The target is a helix-turn-helix DNA binding domain protein from Caudoviricetes.

Target sequence: MSGGDTPTTTQAEVDRVWELLMLDLDHAGVPHAGWHLEKGQWGHHDVESRYWLIVDTHNNGRVIQNLGVSRASAYAALSGIRVGVKLACA

Starting binder sequence: SPTKLDIIEKKFIKELGMTEEEFEDKYALVLLKVKSPSGKYYYVAILVDDDTDEIVDAKAYNLKGKEIDSKLRFYGGRLIDENGNVLFELR

Structure prediction before any mutation:
């Protein structure tokens, strides 16, 4: 019933949208060679979690973007970045 | 050395009776440090469904990591204490 209406997100879907984003960045001419998607401990003040992060391993693991705590959040965030990249290149 | 997040996460996983691998596949844990109306600090560990981004459970712990009774409520993306205060909100 109600549970069937809630969207779900698998790891394969996250991996796929990541790969598609990398292709979008290639097409846009945006350098991203050291960028990796990872889940890492990150915290600020009174809130800590393991977050999905885009990090730049060529820049000492600097966090490019925090994508939230869940697979679902990461998928939505990555999809939004893709829209932004495509619009900027249109 | 383990962080407070690591310590409390391991306690939560043990209470759920699952492996770390099973836990990481299904859930994300958020750790809050909360100040009660009396001024005492405690932790709230929030369990988020990895597939849906919904709050599905929450537990309170004192600063030594012992679980305490807090009468927490959660609806979708909000965690609410016994006084009706929103302690945490997912987007």
């Amino acid at each position: 019933m109600s549970g069937g209406d809630t969207p779900t997100t698998t790891q394969a879907e996250v991996d796929r949208v990541w790969e598609l984003l990398m292709l979008d960045l290639d097409h846009a001419g945006v350098p991203h060679a050291g960028w990796h998607l990872e889940k890492g401990q990150w915290g600020h003040h009174d809130v800590e979690s393991r977050y999905w992060l885009i990090v730049d391993t060529h820049n000492n693991g600097r966090v490019i973007q925090n994508l939230g705590v869940s697979r679902a959040s990461a998928y939505a965030a990555l999809s939004g970045i893709r829209v932004g990249v495509k619009l900027a290149c249109a | 050395s383990p962080t407070k997040l690591d310590i409390i996460e391991k306690k939560f996983i043990k209470e759920l009776g699952m492996t770390e691998e099973e836990f990481e596949d299904k859930y994300a844990l958020v750790l809050l440090k909360v100040k009660s109306p009396s001024g005492k600090y405690y932790y709230v560990a929030i369990l988020v469904d990895d597939d849906t981004d919904e709050i599905v459970d929450a537990k309170a712990y004192n600063l030594k990591g012992k679980e305490i009774d807090s009468k927490l409520r959660f609806y979708g993306g909000r965690l609410i204490d016994e006084n009706g205060n929103v302690l945490f909100e997912l987007r």

All structures and binding effects described here are computed predictions, and none has been measured.

The first step mutates L to A at position 5, in the binder's first helix, where the leucine rests against target Q41, E48, S49 and R50. The mutation is predicted to be damaging. The complex can no longer be modelled with confidence, probably because a methyl group cannot cover the surface that leucine did.

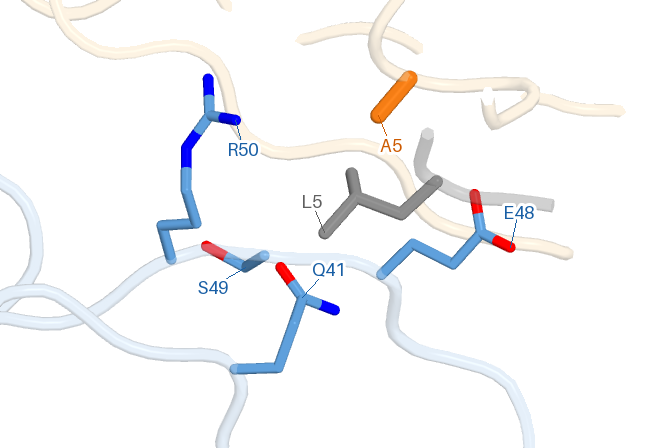
L to A at position 5 beside target Q41, E48, S49 and R50, with the old side chain gray, the new one orange and target residues blue. These views use one predicted model apiece and draw its polar contacts as dashes; only those that persist from model to model count as bonds in the text.

Next comes E to H at position 54, a loop residue lying against target T6. Predicted affinity is essentially unchanged, and the starting design remains the running best. Histidine makes no lasting contact with the target, which suggests that the T6 contact contributes little.

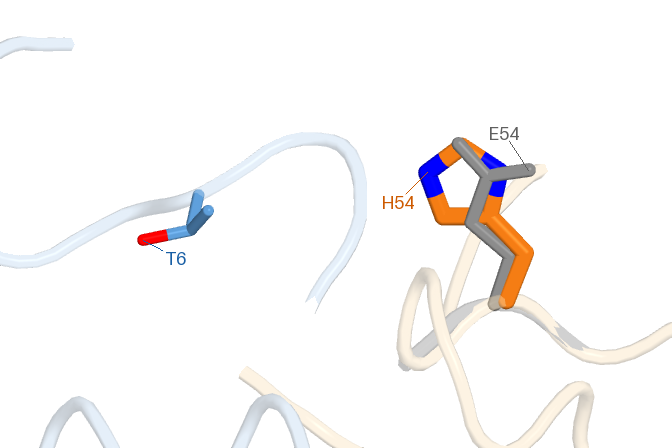
E to H at position 54, with target T6.

Step three pairs L to I at position 31 with E to K at position 54. Binder L31, in the first strand, hydrogen-bonds backbone to backbone with target E48, while E54 touches T6. The pair gives a poorer predicted binder. I31 keeps the backbone bond and K54 loses T6; elsewhere, binder K4 gains a salt bridge to target E48 and binder D50 meets target S70. These contacts do not explain the decline, and neither mutation can be singled out.

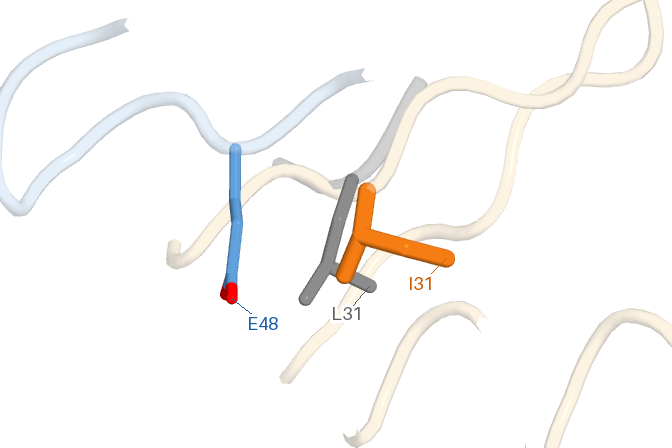
L to I at position 31, with target E48.

The following step tries D to E at position 51. This loop aspartate touches target T8, shares a backbone hydrogen bond with T9 and forms a salt bridge with R71. Predicted affinity decreases. Glutamate retains all of this and leans further onto T9 and R71, so the loop may simply accommodate a longer side chain poorly.

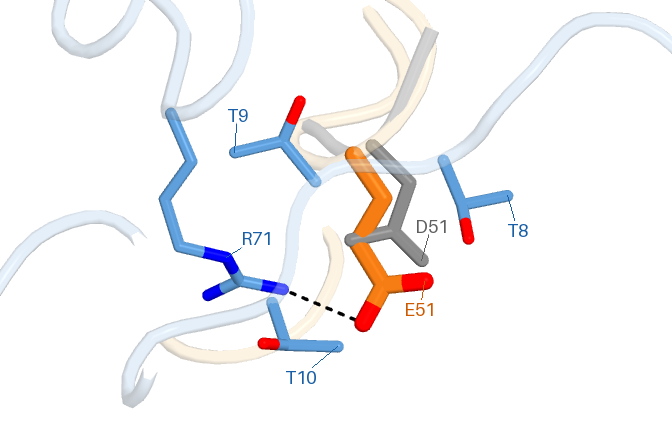
D to E at position 51, with target T8, T9, T10 and R71.

Step five replaces the same aspartate, with its contacts to target T8, T9 and R71, using D to S at position 51. This is predicted to be advantageous and becomes the running best. Serine gives up the salt bridge but keeps T8 and the T9 backbone bond, and neighbouring binder D50 settles against target S70. A small side chain seems to matter more here than a charge complementary to R71.

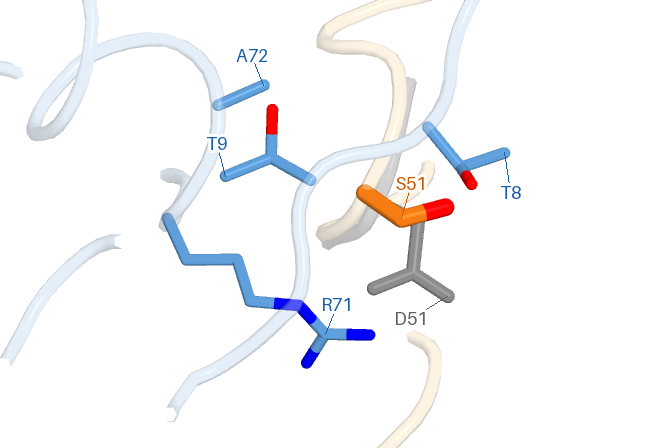
D to S at position 51, with target T8, T9, R71 and A72.

In the binder's sixth strand, F to L at position 88 alters a residue that only grazes target V47. The change is predicted to be tolerated, leaving the running best as it is. Leucine has no persistent target contact, so the ring was probably adding little.

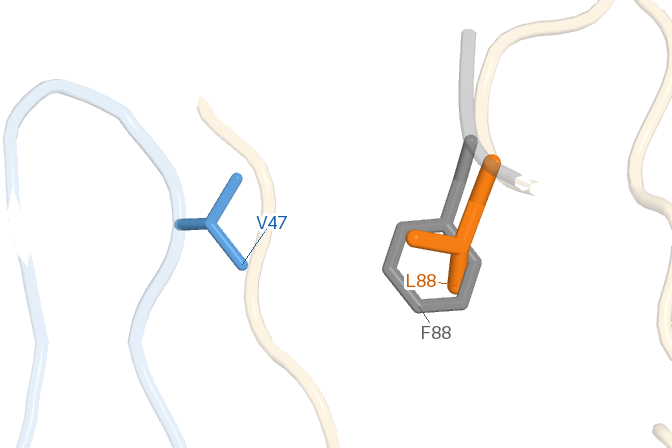
F to L at position 88, with target V47.

Step seven is D to E at position 53, where the loop aspartate sits against target S70 and hydrogen-bonds to it. Predicted affinity decreases sharply, and no reliable binding arrangement emerges. Since the charge is the same, the likely cause is reach: one extra methylene may put the carboxylate out of position for S70.

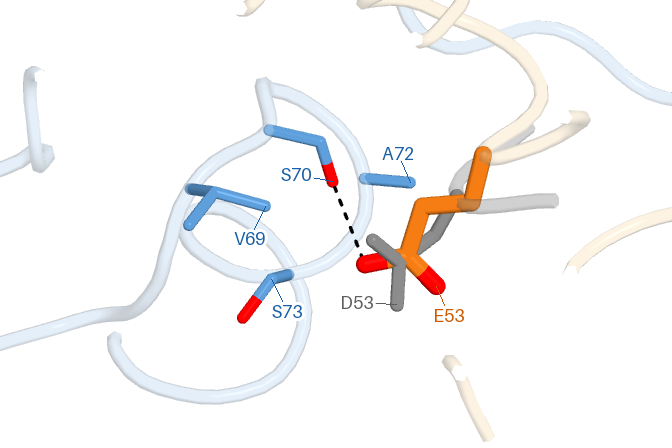
D to E at position 53, with target V69, S70, A72 and S73.

Then S to F at position 51 replaces the serine that touches target T8 and bonds to the T9 backbone. The result is a poorer predicted binder. Phenylalanine lies against both threonines, but the backbone hydrogen bond disappears. As with glutamate, added bulk appears to suit this loop badly.

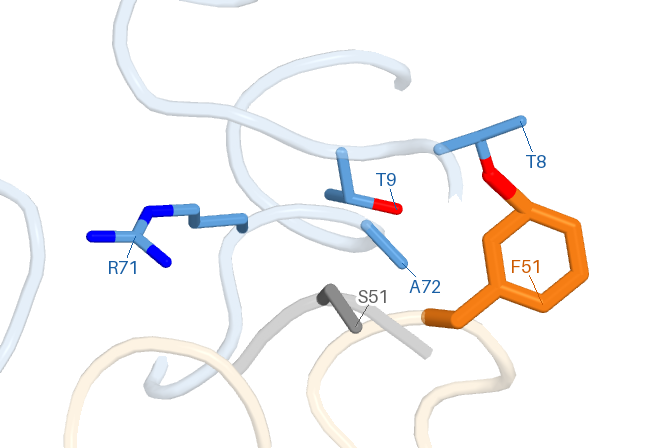
S to F at position 51, with target T8, T9, R71 and A72.

Step nine combines D to S at position 50 with F to R at position 88. Binder D50, in the loop, touches target S70 and R71, hydrogen-bonds to the backbone of R71 and A72, and makes a salt bridge with R71; F88 skims target V47. Predicted affinity increases, and both mutations enter the running best. S50 keeps the hydrogen bonds without the salt bridge, R88 brushes target V69, and binder E54 regains contact with target T6. The loop may again prefer a small neutral residue, although the gain cannot be assigned to either mutation alone.

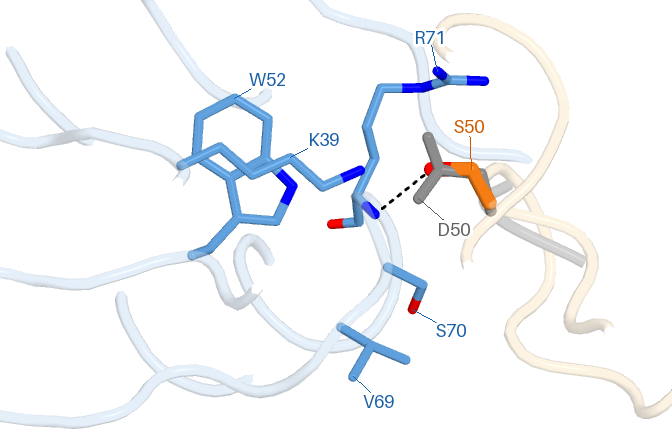
D to S at position 50, with target K39, W52, V69, S70 and R71.

Next are D to E at position 6 and T to S at position 52. Binder D6, in the first helix, forms a salt bridge with target R50, and loop residue T52 lies against target T6 and T8. Together they are predicted to be tolerated, but are not carried forward. E6 only skims target Q41 and R50, and S52 lightly touches T6, P7, T8 and A72. Binder E9 moves against target R50 as L5 leaves it, which may offset the losses.

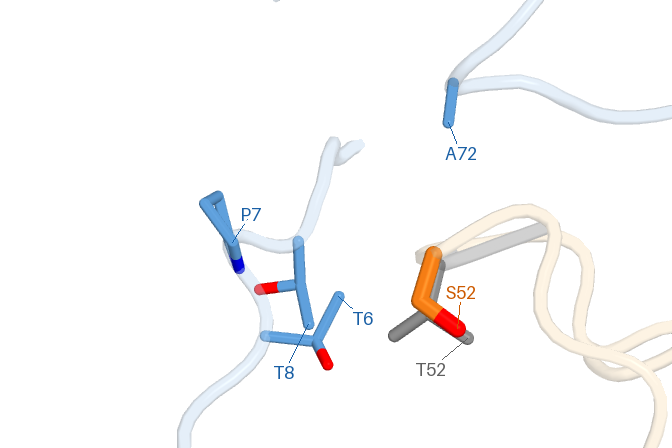
T to S at position 52, with target T6, P7, T8 and A72.

Step eleven makes D to Q at position 6, at the salt bridge to target R50, and S to W at position 51, beside target T8 and T9. This combination is predicted to be damaging. Q6 makes only glancing contact with target Q41 and R50. W51 keeps the T9 backbone bond and spreads across T8, T9, T10 and R71, while binder S50 loses its backbone bond to target A72. Crowding of the loop would fit the earlier results at 51, though this step does not separate the mutations.

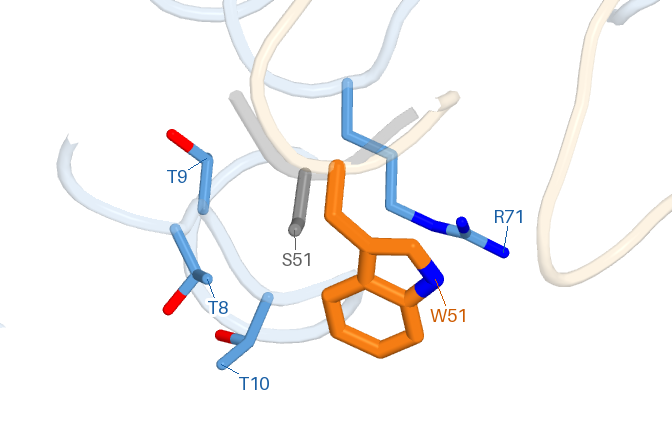
S to W at position 51, with target T8, T9, T10 and R71.

The next pair is L to D at position 5 and R to Q at position 88. Binder L5 covers target Q41, E48, S49 and R50, whereas R88 just reaches V69. Predicted affinity decreases. D5 merely brushes Q41, Q88 has no stable contact, and binder D6 and E9 both lose their salt bridges to target R50. Given the alanine result, losing the leucine is the likelier cause, perhaps aggravated by placing an acid near target E48.

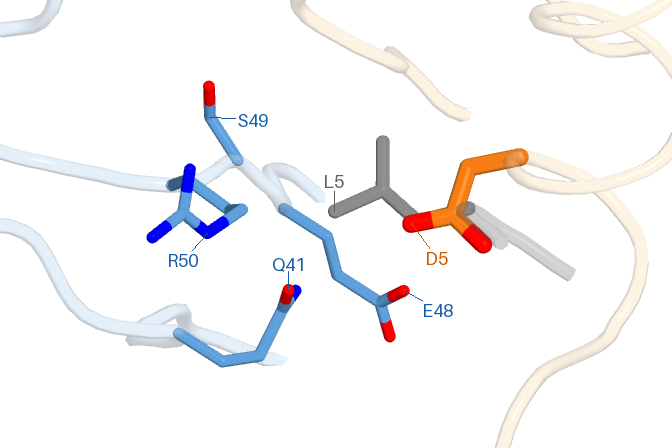
L to D at position 5, with target Q41, E48, S49 and R50.

Step thirteen joins L to F at position 29 with D to E at position 53. The backbone of binder L29, in the first strand, hydrogen-bonds to target S49, and D53 bonds to S70. This is a far poorer predicted binder, whose placement on the target is uncertain. E53 had that effect alone earlier, so little can be concluded about F29.

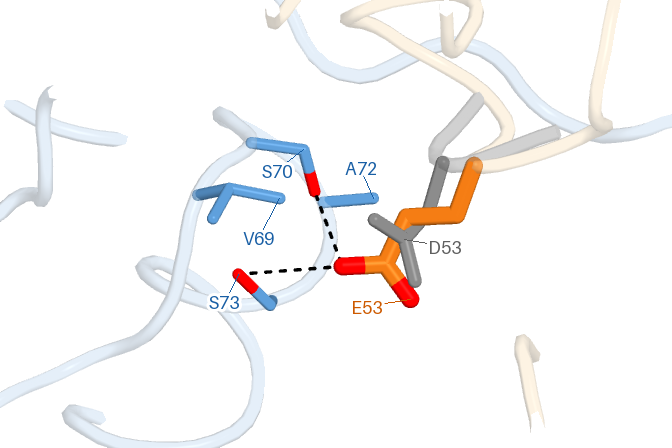
D to E at position 53, with target V69, S70, A72 and S73.

Now D to Q at position 6 is tried by itself, again replacing the salt bridge partner of target R50. Predicted affinity holds about level, and the running best stands. Q6 grazes target Q41 and binder L5 slips off R50, while binder E24 picks up a salt bridge to that arginine, possibly compensating. This points to W51 as the main liability in step eleven.

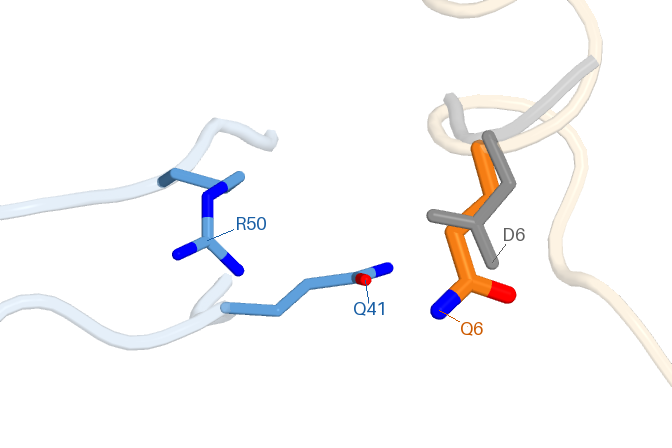
D to Q at position 6, with target Q41 and R50.

Step fifteen is Y to E at position 41, a residue in the binder's second strand with no consistent target contact. The mutant is a better predicted binder and takes over as the running best. Glutamate does not engage the target either, but binder R88 now forms a salt bridge with target D46. The benefit is presumably indirect, and the contacts do not show how it arises.

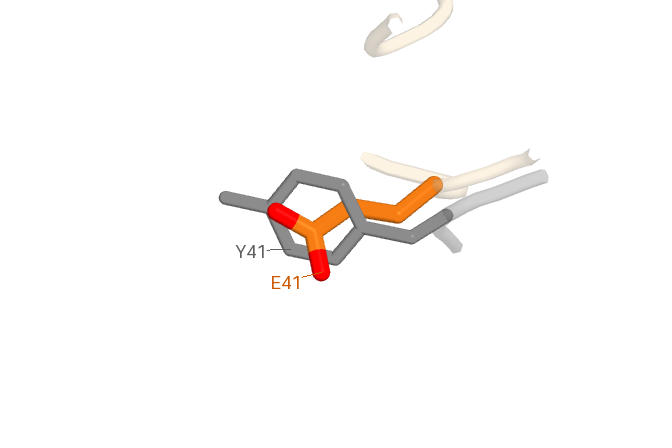
Y to E at position 41, with no target residue close enough to be drawn.

In the same strand, V to M at position 48 changes a side chain nestled against target V69. The mutation is predicted to be damaging. Methionine makes only slight contact with V69, and the bridge from binder R88 to target D46 is lost. A compact, branched side chain probably fits this hydrophobic spot better than a long, flexible one.

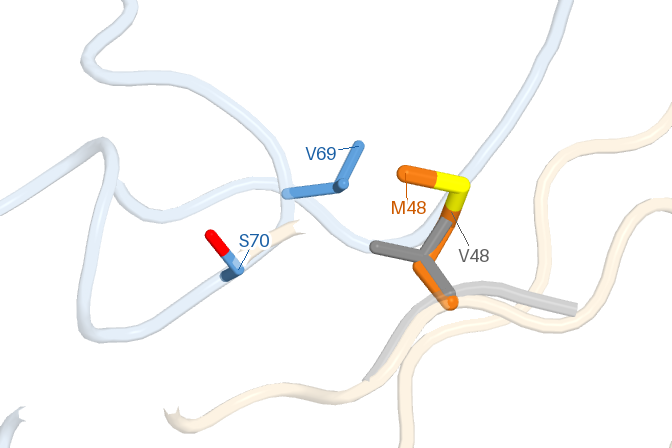
V to M at position 48, with target V69 and S70.

Step seventeen tries E to I at position 9, in the first helix, where glutamate forms a salt bridge with target R50. It is predicted to be tolerated and is not kept. Isoleucine stays clear of the target, and binder L5 and D6 also lose their contacts with R50. Those salt bridges therefore seem dispensable, perhaps because exposed charges are already well satisfied by water.

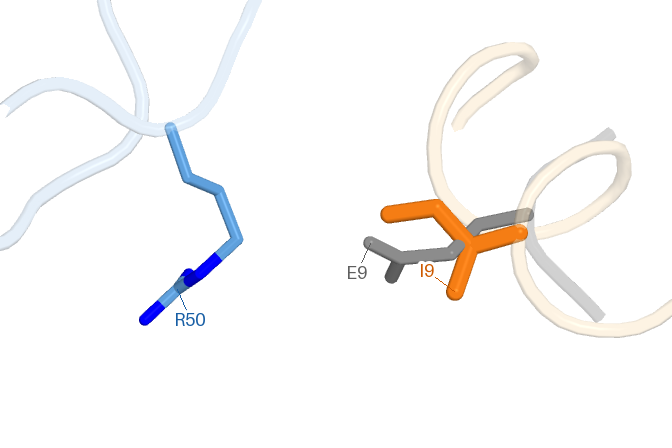
E to I at position 9, with target R50.

The overall best is the design from step fifteen, a far better predicted binder than the start, with a confidently modelled interface. It carries Y to E at position 41, D to S at positions 50 and 51, and F to R at position 88.

Final binder sequence: SPTKLDIIEKKFIKELGMTEEEFEDKYALVLLKVKSPSGKEYYVAILVDSSTDEIVDAKAYNLKGKEIDSKLRFYGGRLIDENGNVLRELR

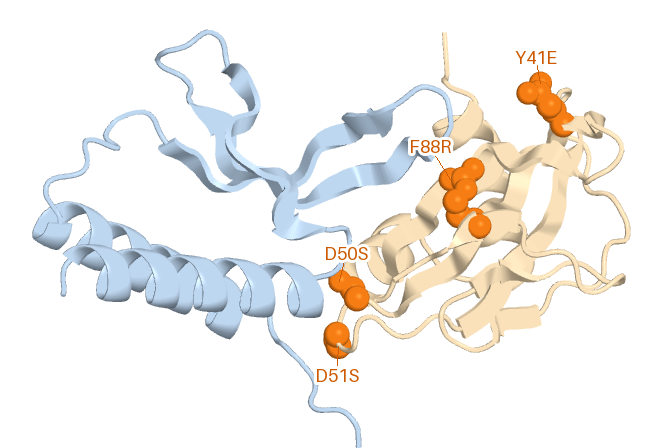
The whole final complex, with the target pale blue, the binder pale orange and side chains that differ from the start as orange spheres.

The predictions favor a binder whose first strand hydrogen-bonds through its backbone, at L29, L31 and K33, to target S49, E48 and D46. They favor leucine's hydrophobic bulk at binder position 5, against target Q41, E48 and S49, and a compact valine at 48, against target V69. In the binder loop, they favor a short aspartate at 53 for target S70 and small serines at 50 and 51, which preserve backbone bonds to target R71, A72 and T9. Glutamate at 41 is favored alongside arginine at 88, which reaches target D46, although the mutations to S50 and R88 were only tried together.

Binder positions 6, 9, 52 and 54 look more forgiving, and a salt bridge to a target arginine does not by itself imply higher predicted affinity. The changes to avoid are alanine or aspartate at 5, methionine at 48, larger side chains at 51 and, above all, lengthening the aspartate at 53 to glutamate.